Interviewer: The target is a bacterial transcriptional regulator, with the sequence: MPVRNNLIGLLEKKGKSLYWLAQETGISYPTLHKISKNETDSIKFSILELICKVLECRLEEFLEIKE

The starting antibody Fv is: VH: QVQLVQSGAEVKKPGSSVKVSCKASGYTEDYELHHWVRQAPGQGLEWMGVIFIEFGDTDYNQRFKGRVTITADESTSTAYMELSSLRSEDTAVYYCARIDLRLLTSDYWGQGTLVTVSS VL: DIVMTQTPLSLSVTPGQPASISCRSSRSLENYLGDSLLHWYLQKPGQSPQLLIYKASNRYIGVPDRFSGSGSGTDFTLKISRVEAEDVGVYYCSQSPGGILTFGQGTKLEIK

Folding the sequences together gives this model.
């Protein structure tokens, strides 16, 4: 997996659930579930911005390239 | 046409456990979230927890201090709520409710299950 | 931890007259996109709760148009333009931000 996200890790640091994130962002729960399992090969820029702003994190805290 | 049918009323002794079922039937969506909510006699509504049936993800009201466990069987569209170490204060009607992902709230409720905890 | 406060807790109304119920939250109920995650339910005597209004102002399907919701932020109102006998019961506001569902104390509506 060359690119993966740290959504679950960021949620744990905040003490928040995927359900909270779905409610807060308006992103559907199934979409957030797929992202959290790294089961997507793309993420819209609008979704990236929304997640990072709501979680108050930098993009590099959310996404990373694995070797 | 969506229906949530709960298991029948139960009478329990203090210290025992109860497991209430909630079966969804009729038109159901591919992804289902169910809340569990209880109502003690003469009181308001108290949220207990939620389960995402397809994935098994749960979240709980910490007031219950780990006494509540919510599970699901996706193949039968059935959710279960188990409350352990029962006390007389747990006497209540227990409801399940389906969350509509578009409305972001519950549009269908089960009929309620009375659980009476007495000596 | 959001506290939901309803007023009044009890309401006695002559049939055909209007009724108004307020719900106040300790924090804003708007999500990041500006949707108000505040909902109204009616629990008729002996029945399960039923959804009336979702996201502050949207009438659920089948709910009569005499019911309306308004408000944003922390202050919300449910109005019934003309109360009918079938409207008796307990009205609850509820919220879902924060990942837990909380309810107001309820407002009992009775017919004079």
């Amino acid at each position: 997996m060359p690119v993966r996200n740290n959504l679950i890790g960021l949620l744990e640091k905040k003490g928040k659930s995927l359900y909270w994130l779905a409610q807060e962002t308006g992103i559907s729960y199934p979409t957030l579930h797929k992202i959290s399992k790294n089961e997507t090969d793309s993420i819209k820029f609008s979704i990236l911005e929304l997640i990072c702003k709501v979680l108050e994190c930098r993009l590099e805290e959310f996404l990373e390239i694995k070797e | 046409q969506v229906q949530l049918v709960q298991s029948g009323a139960e009478v329990k002794k203090p210290g025992s456990s109860v497991k209430v079922s909630c079966k969804a039937s009729g038109y159901t969506e591919d992804y289902e979230l169910h809340h569990w909510v209880r109502q003690a006699p003469g009181q308001g509504l108290e949220w207990m927890g939620v389960i995402f049936i397809e994935f098994g993800d749960t979240d709980y009201n910490q007031r219950f201090k780990g006494r509540v466990t919510i599970t699901a069987d996706e193949s039968t569209s059935t959710a279960y709520m188990e409350l352990s170490s029962l006390r007389s204060e747990d006497t209540a009607v227990y409801y399940c409710a389906r969350i509509d992902l578009r409305l972001l709230t519950s549009d269908y409720w089960g009929q309620g299950t009375l659980v009476t905890v007495s000596s | 931890d959001i506290v939901m406060t309803q007023t009044p807790l009890s309401l006695s109304v002559t049939p055909g007259q209007p009724a108004s119920i307020s719900c106040r939250s300790s924090r804003s109920l708007e999500n990041y996109l500006g949707d108000s995650l505040l909902h109204w339910y009616l629990q008729k005597p002996g029945q399960s709760p039923q959804l009336l209004i979702y996201k502050a102002s949207n009438r659920y399907i089948g709910v009569p148009d005499r019911f309306s919701g308004s408000g944003s932020g922390t202050d919300f109102t449910l109005k019934i333009s003309r109360v009918e006998a079938e409207d008796v019961g307990v009205y609850y506001c509820s919220q879902s931000p924060g990942g837990i569902l909380t309810f107001g104390q309820g407002t009992k509506l009775e017919i004079k």

Designer: All structures and outcomes here are computed predictions, not experimental measurements.

Interviewer: The first mutant is H:I99->F/L:L37->E/L:S96->F, with H: and L: marking the heavy and light chains, each numbered sequentially, and target residues unprefixed. H:I99 in CDR-H3 rests on Y19, L:L37 in CDR-L1 touches Q23, and L:S96 in CDR-L3 hydrogen-bonds to Q23. What happens?

Designer: Predicted affinity falls sharply, and no reliable pose emerges. A new charge and two rings may crowd the surface around Y19 and Q23. The starting design remains the current lead.

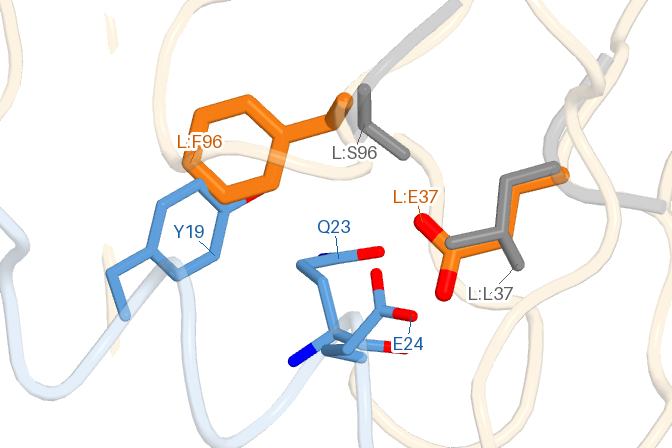
L:L37->E/L:S96->F overlaid on the earlier pose, with old side chains gray, new ones orange, and target Y19, Q23 and E24 blue. Dashes in these pictures mark polar contacts in a single prediction; the discussion ignores those that don't recur across predictions.

Interviewer: What about H:L33->V/L:N31->D/L:L37->M? H:L33 in CDR-H1 contacts Y19, and L:L37 contacts Q23. L:N31 in CDR-L1 hydrogen-bonds to the Q23 backbone and lies against E24.

Designer: This is predicted to weaken binding. The pose is uncertain, but aspartate lacks asparagine's hydrogen-bond donor and could repel E24.

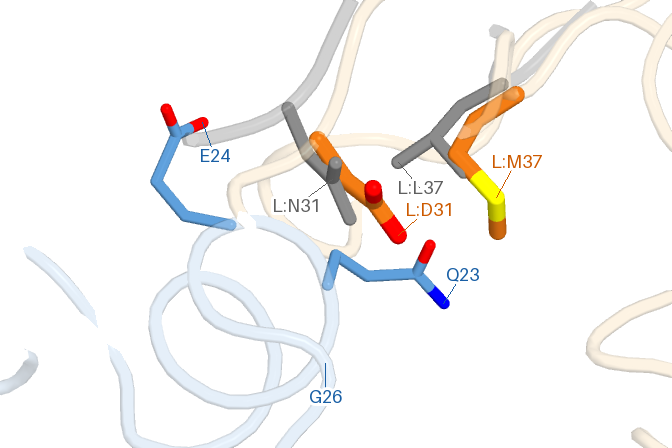
L:N31->D/L:L37->M overlaid on the earlier pose, near target Q23, E24 and G26.

Interviewer: In H:D57->N/H:L104->I/L:N31->L, that asparagine changes along with H:D57 in CDR-H2, which hydrogen-bonds to Y29, and H:L104 in CDR-H3, which touches Q23. How does it fare?

Designer: It is expected to be a much weaker binder, with no dependable pose. Leucine's side chain cannot bond to the Q23 backbone, which may contribute.

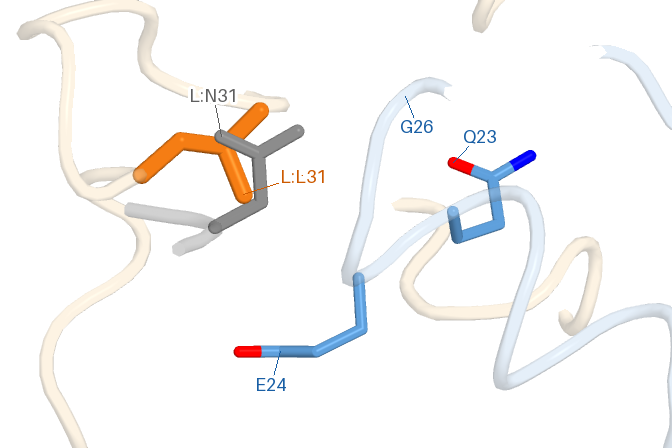
L:N31->L overlaid on the earlier pose, near target Q23, E24 and G26.

Interviewer: And H:L33->K/L:N31->Y, replacing the leucine on Y19 and the asparagine beside Q23 and E24?

Designer: Predicted affinity falls steeply. Without a trustworthy pose, I can only infer that lysine brings charge to a hydrophobic contact, or that tyrosine is too large to reproduce asparagine's bond.

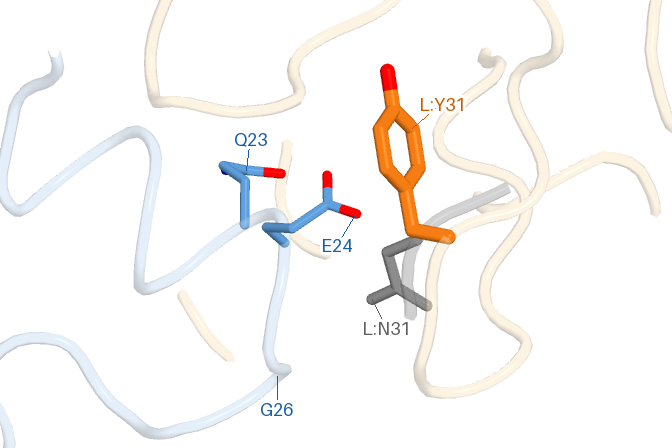
L:N31->Y overlaid on the earlier pose, near target Q23, E24 and G26.

Interviewer: H:D57->H/L:G99->V changes the aspartate bonded to Y29 and a CDR-L3 glycine that grazes Y19 and W20. What follows?

Designer: The pair is predicted to weaken binding. The antibody cannot be placed reliably, so no contacts show which mutation is responsible.

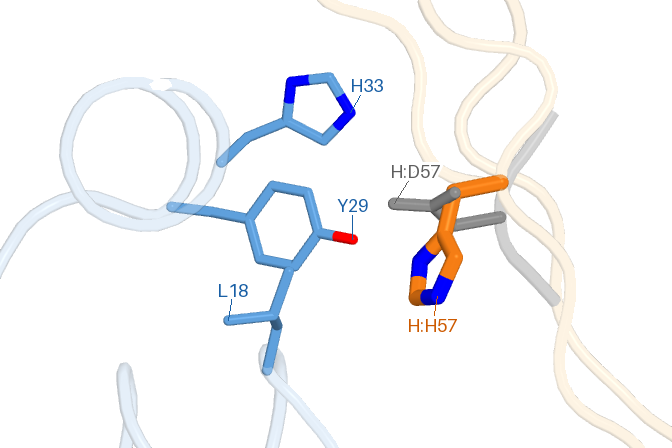
H:D57->H with target L18, Y29 and H33.

Interviewer: Take H:F55->R/H:L101->I/L:L33->W. H:F55 in CDR-H2 lies against target Y29 and H33, H:L101 in CDR-H3 against P30, and L:L33 in CDR-L1 against T25 and L50.

Designer: It is expected to be a weaker binder, and its pose is unresolved. Tryptophan may be too bulky beside T25, though either heavy-chain mutation could also matter.

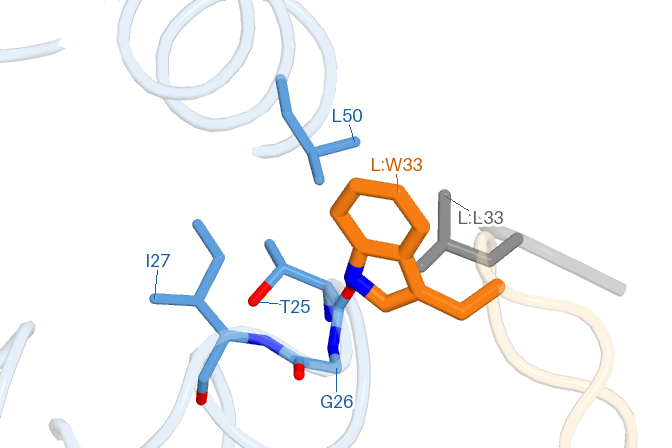
L:L33->W with target T25, G26, I27 and L50.

Interviewer: How about H:Y31->I/H:F55->G/H:D59->P? H:Y31 in CDR-H1 covers P30, H:F55 meets target Y29 and H33, and H:D59 in CDR-H2 brushes S17.

Designer: Predicted affinity falls, so the starting design is still the current lead. No pose is convincing. Removing two rings plausibly costs packing around Y29 and P30, and proline could distort the backbone.

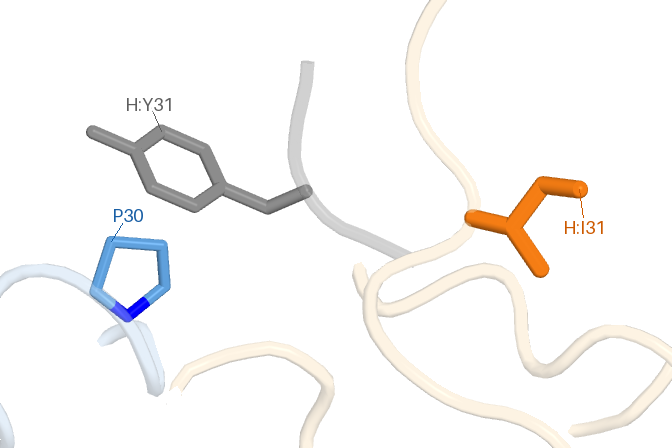
H:Y31->I overlaid on the earlier pose, near target P30.

Interviewer: Next is H:L104->S/L:P97->V/L:L101->I. H:L104 touches Q23, while the two CDR-L3 residues have no steady target contact.

Designer: This is predicted to strengthen binding and becomes the current lead. H:S104 only grazes Q23, L:V97 brushes W20 and Q23, and L:I101 stays off the target. Elsewhere, the backbones of L:S96 and L:G98 gain hydrogen bonds to Q23, and L:L33 reaches E24. H:I99 loses its packing against Y19, and L:Y32 loses one bond to E24. The mutations may together let CDR-L3 settle around Q23, whose amide can both donate and accept hydrogen bonds.

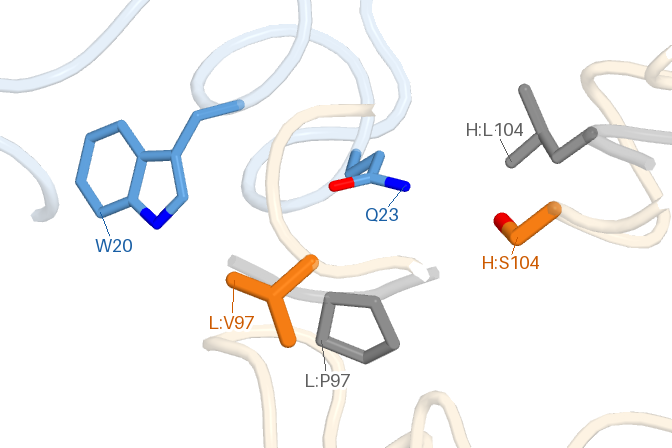
H:L104->S/L:P97->V with target W20 and Q23.

Interviewer: On that background comes H:Y31->A/H:D57->L/L:L33->F. The tyrosine covers P30, the aspartate bonds to Y29, and the leucine now touches E24 and T25.

Designer: Predicted affinity falls far below the current lead's, and the pose is unreliable. Alanine presumably gives up packing against P30, while phenylalanine may crowd T25.

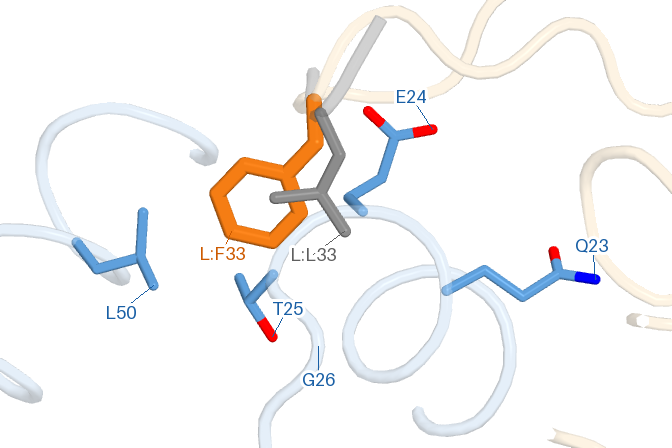
L:L33->F overlaid on the earlier pose, near target E24, T25 and L50.

Interviewer: What of H:Y31->F/H:F55->N/L:Y32->F? H:Y31 contacts P30, and H:F55 contacts target Y29 and H33. L:Y32 in CDR-L1 lies against E24, L50 and V54, and its backbone bonds to E24.

Designer: Predicted affinity is essentially unchanged, so the current lead stays. L:F32 keeps those contacts without the hydroxyl. H:N55 leaves the target and H:D57 loses its bond to Y29, but H:F31 spans target Y29, P30 and H33. One ring may be compensating for the loss of another.

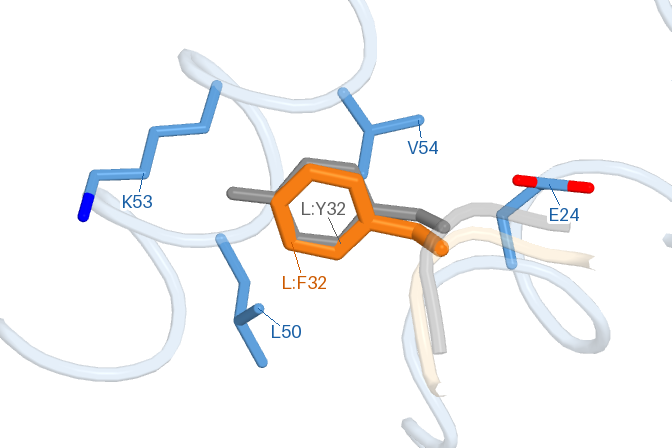
L:Y32->F with target E24, L50, K53 and V54.

Interviewer: And H:F52->L/H:D57->T/L:G99->F? H:F52 in CDR-H2 touches Y19 and Y29, H:D57 bonds to Y29, and L:G99 grazes Q23.

Designer: It is expected to bind about equally well and is not carried forward. H:L52 keeps Y29, H:T57 only brushes Y19, L:F99 settles against Y19 and Q23, and H:Y31 gains Y29. The added packing may offset the missing hydrogen bond, which appears dispensable here.

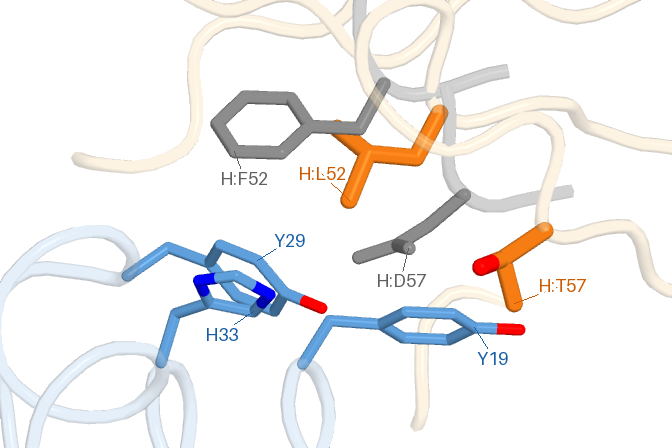
H:F52->L/H:D57->T with target Y19, Y29 and H33.

Interviewer: L:L33->I/L:G98->D replaces the leucine on E24 and T25 and the CDR-L3 glycine whose backbone bonds to Q23. What is the result?

Designer: Predicted affinity rises, making this the current lead. L:I33 keeps T25, and L:D98 lightly touches K16 and W20. Both CDR-L3 backbone bonds to Q23 disappear, but in CDR-H2, H:V50 meets Y19, H:D57 presses against Y29, and H:D59 hydrogen-bonds to S17. The benefit may come from a better-seated heavy chain or some attraction between aspartate and K16. Neither mutation can take the credit alone.

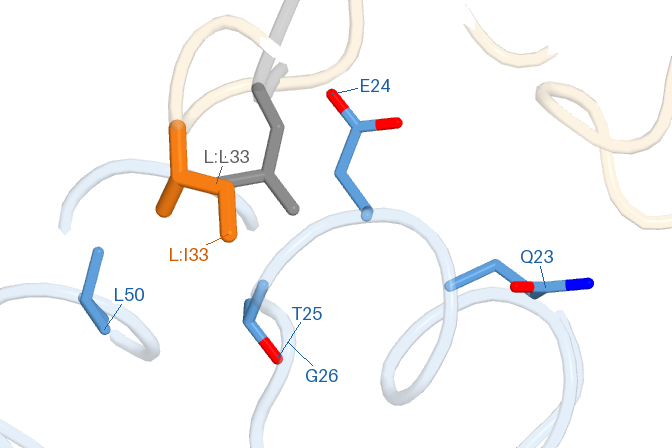
L:L33->I with target E24, T25 and L50.

Interviewer: Consider H:F52->I/L:Y32->A/L:S96->T. H:F52 now contacts Y29 and P30, and L:S96 skims Q23. L:Y32 lies against E24, L50, K53 and V54, with its backbone bonded to E24.

Designer: It is expected to be a stronger binder and takes over as the current lead. H:I52 keeps Y29, H:Y31 gains it, and L:T96 still skims Q23. L:A32 gives up L50, K53 and V54 but retains the packing and backbone bonds with E24. That suggests the backbone matters more here than the ring, although the contacts do not clearly explain the gain.

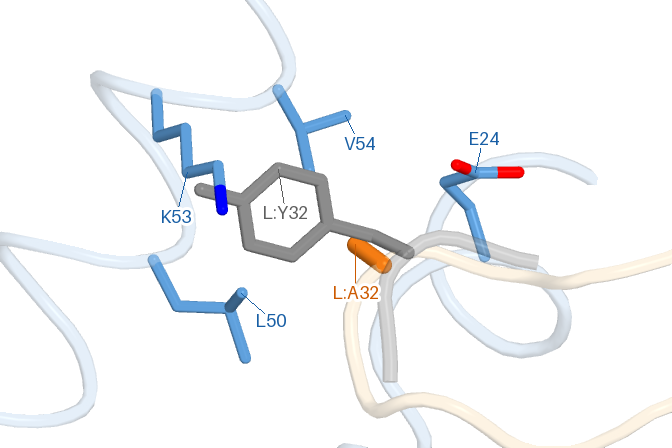
L:Y32->A with target E24, L50, K53 and V54.

Interviewer: What does H:H34->I/H:F55->Y/H:L101->F do? H:H34 in CDR-H1 has no steady target contact, H:F55 meets target Y29 and H33, and H:L101 now rests on Q23.

Designer: It is predicted to weaken binding. H:I34 remains off the target, and H:Y55 keeps the same partners. H:F101 moves from Q23 to A22, G26, I27 and S28, perhaps because the ring cannot fit where leucine sits.

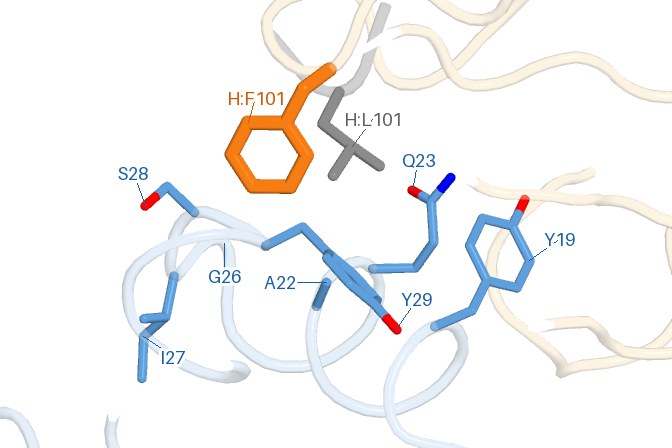
H:L101->F with target A22, Q23, G26, I27 and S28.

Interviewer: How does H:L33->A/H:L101->F compare, changing the leucines on Y19 and Q23 respectively?

Designer: Predicted affinity falls. H:A33 loses Y19, while H:F101 turns to Y19 and Y29. H:H35 gains packing and a hydrogen bond with Y19, but H:V50, H:D57 and H:D59 lose their packing against Y19, Y29 and S17. Shifting bulk around Y19 seems to unseat CDR-H2.

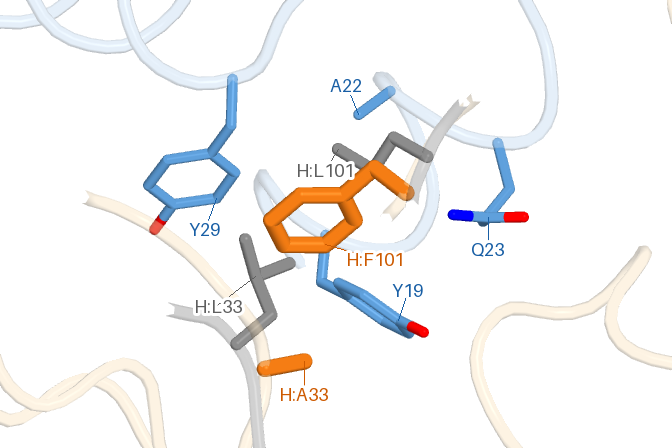
H:L33->A/H:L101->F with target Y19, A22, Q23 and Y29.

Interviewer: And H:E29->Y/H:L33->A/H:F55->Y? H:E29 in CDR-H1 makes no lasting target contact, H:L33 touches Y19, and H:F55 touches target Y29 and H33.

Designer: This is expected to be a weaker binder. Neither H:Y29 nor H:A33 holds the target, and H:Y55 keeps its partners. H:L101 shifts from Q23 to Y19, and H:Y31 loses Y29. Removing the leucine against Y19 is a plausible cause, though the added hydroxyl on H:Y55 could also cost something.

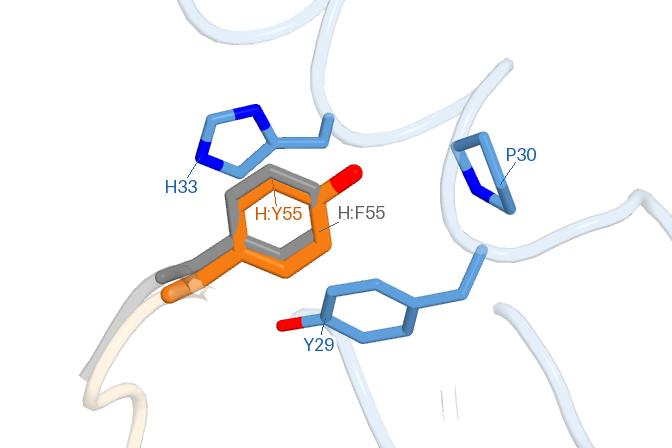
H:F55->Y with target Y29, P30 and H33.

Interviewer: H:V50->D/H:L101->Y replaces the valine against Y19 and the leucine against Q23. What happens?

Designer: It is predicted to weaken binding greatly. H:D50 scarcely reaches Y19, and H:Y101 lies against S28 instead of Q23. H:Y31 and H:D59 lose their packing against Y29 and S17. A carboxylate probably suits the aromatic surface of Y19 poorly, compounding the effect of another ring in place of H:L101.

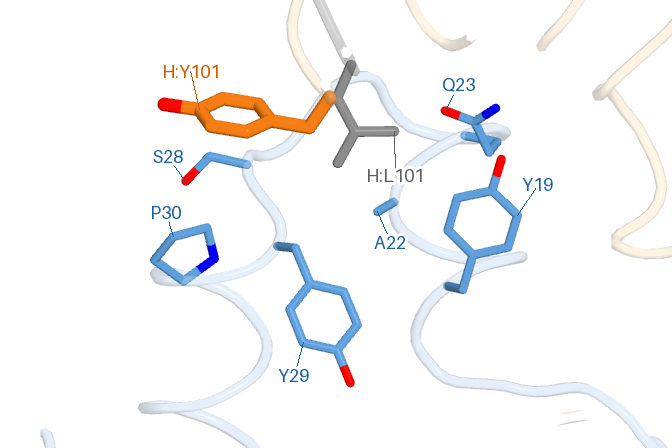
H:L101->Y with target Y19, Q23, S28 and Y29.

Interviewer: Which design is best overall?

Designer: The current lead, which carries H:F52->I/H:L104->S/L:Y32->A/L:L33->I/L:S96->T/L:P97->V/L:G98->D/L:L101->I. It is expected to be a much stronger binder than the start, and its interface is modelled with confidence.

Its sequence is: VH: QVQLVQSGAEVKKPGSSVKVSCKASGYTEDYELHHWVRQAPGQGLEWMGVIIIEFGDTDYNQRFKGRVTITADESTSTAYMELSSLRSEDTAVYYCARIDLRLSTSDYWGQGTLVTVSS VL: DIVMTQTPLSLSVTPGQPASISCRSSRSLENAIGDSLLHWYLQKPGQSPQLLIYKASNRYIGVPDRFSGSGSGTDFTLKISRVEAEDVGVYYCSQTVDGIITFGQGTKLEIK

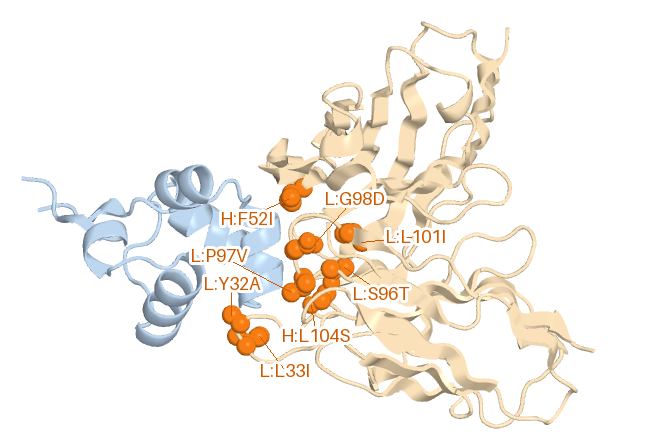
The whole final complex, with the target pale blue, the binder pale orange, and side chains that differ from the start as orange spheres.

Interviewer: What does this target want from a binder?

Designer: The predictions favor hydrophobic packing around its tyrosines Y19 and Y29. Y19 takes the aliphatic side chains H:L33, H:V50 and H:I99. The patch of target Y29, P30 and H33 takes H:Y31, H:I52 and H:F55, and seems to need a ring from at least H:Y31 or a similar aromatic. H:D57 and H:D59 add hydrogen bonds to Y29 and S17, though the former bond can be traded away.

Along Q23, E24 and T25, they favor backbone hydrogen bonds and modest side chains. L:N31 supplies an amide for the Q23 backbone, and L:A32 holds E24 through its own backbone without needing a ring. L:I33 meets T25 and L50, while L:L37 and H:L101 rest against Q23.

The predictions disfavor shortening or charging H:L33, charging H:V50, replacing L:N31 or L:L37, and putting rings at H:L101 or L:I33. Every mutant combines several mutations, so these preferences are inferences, firmest where they recur in different combinations.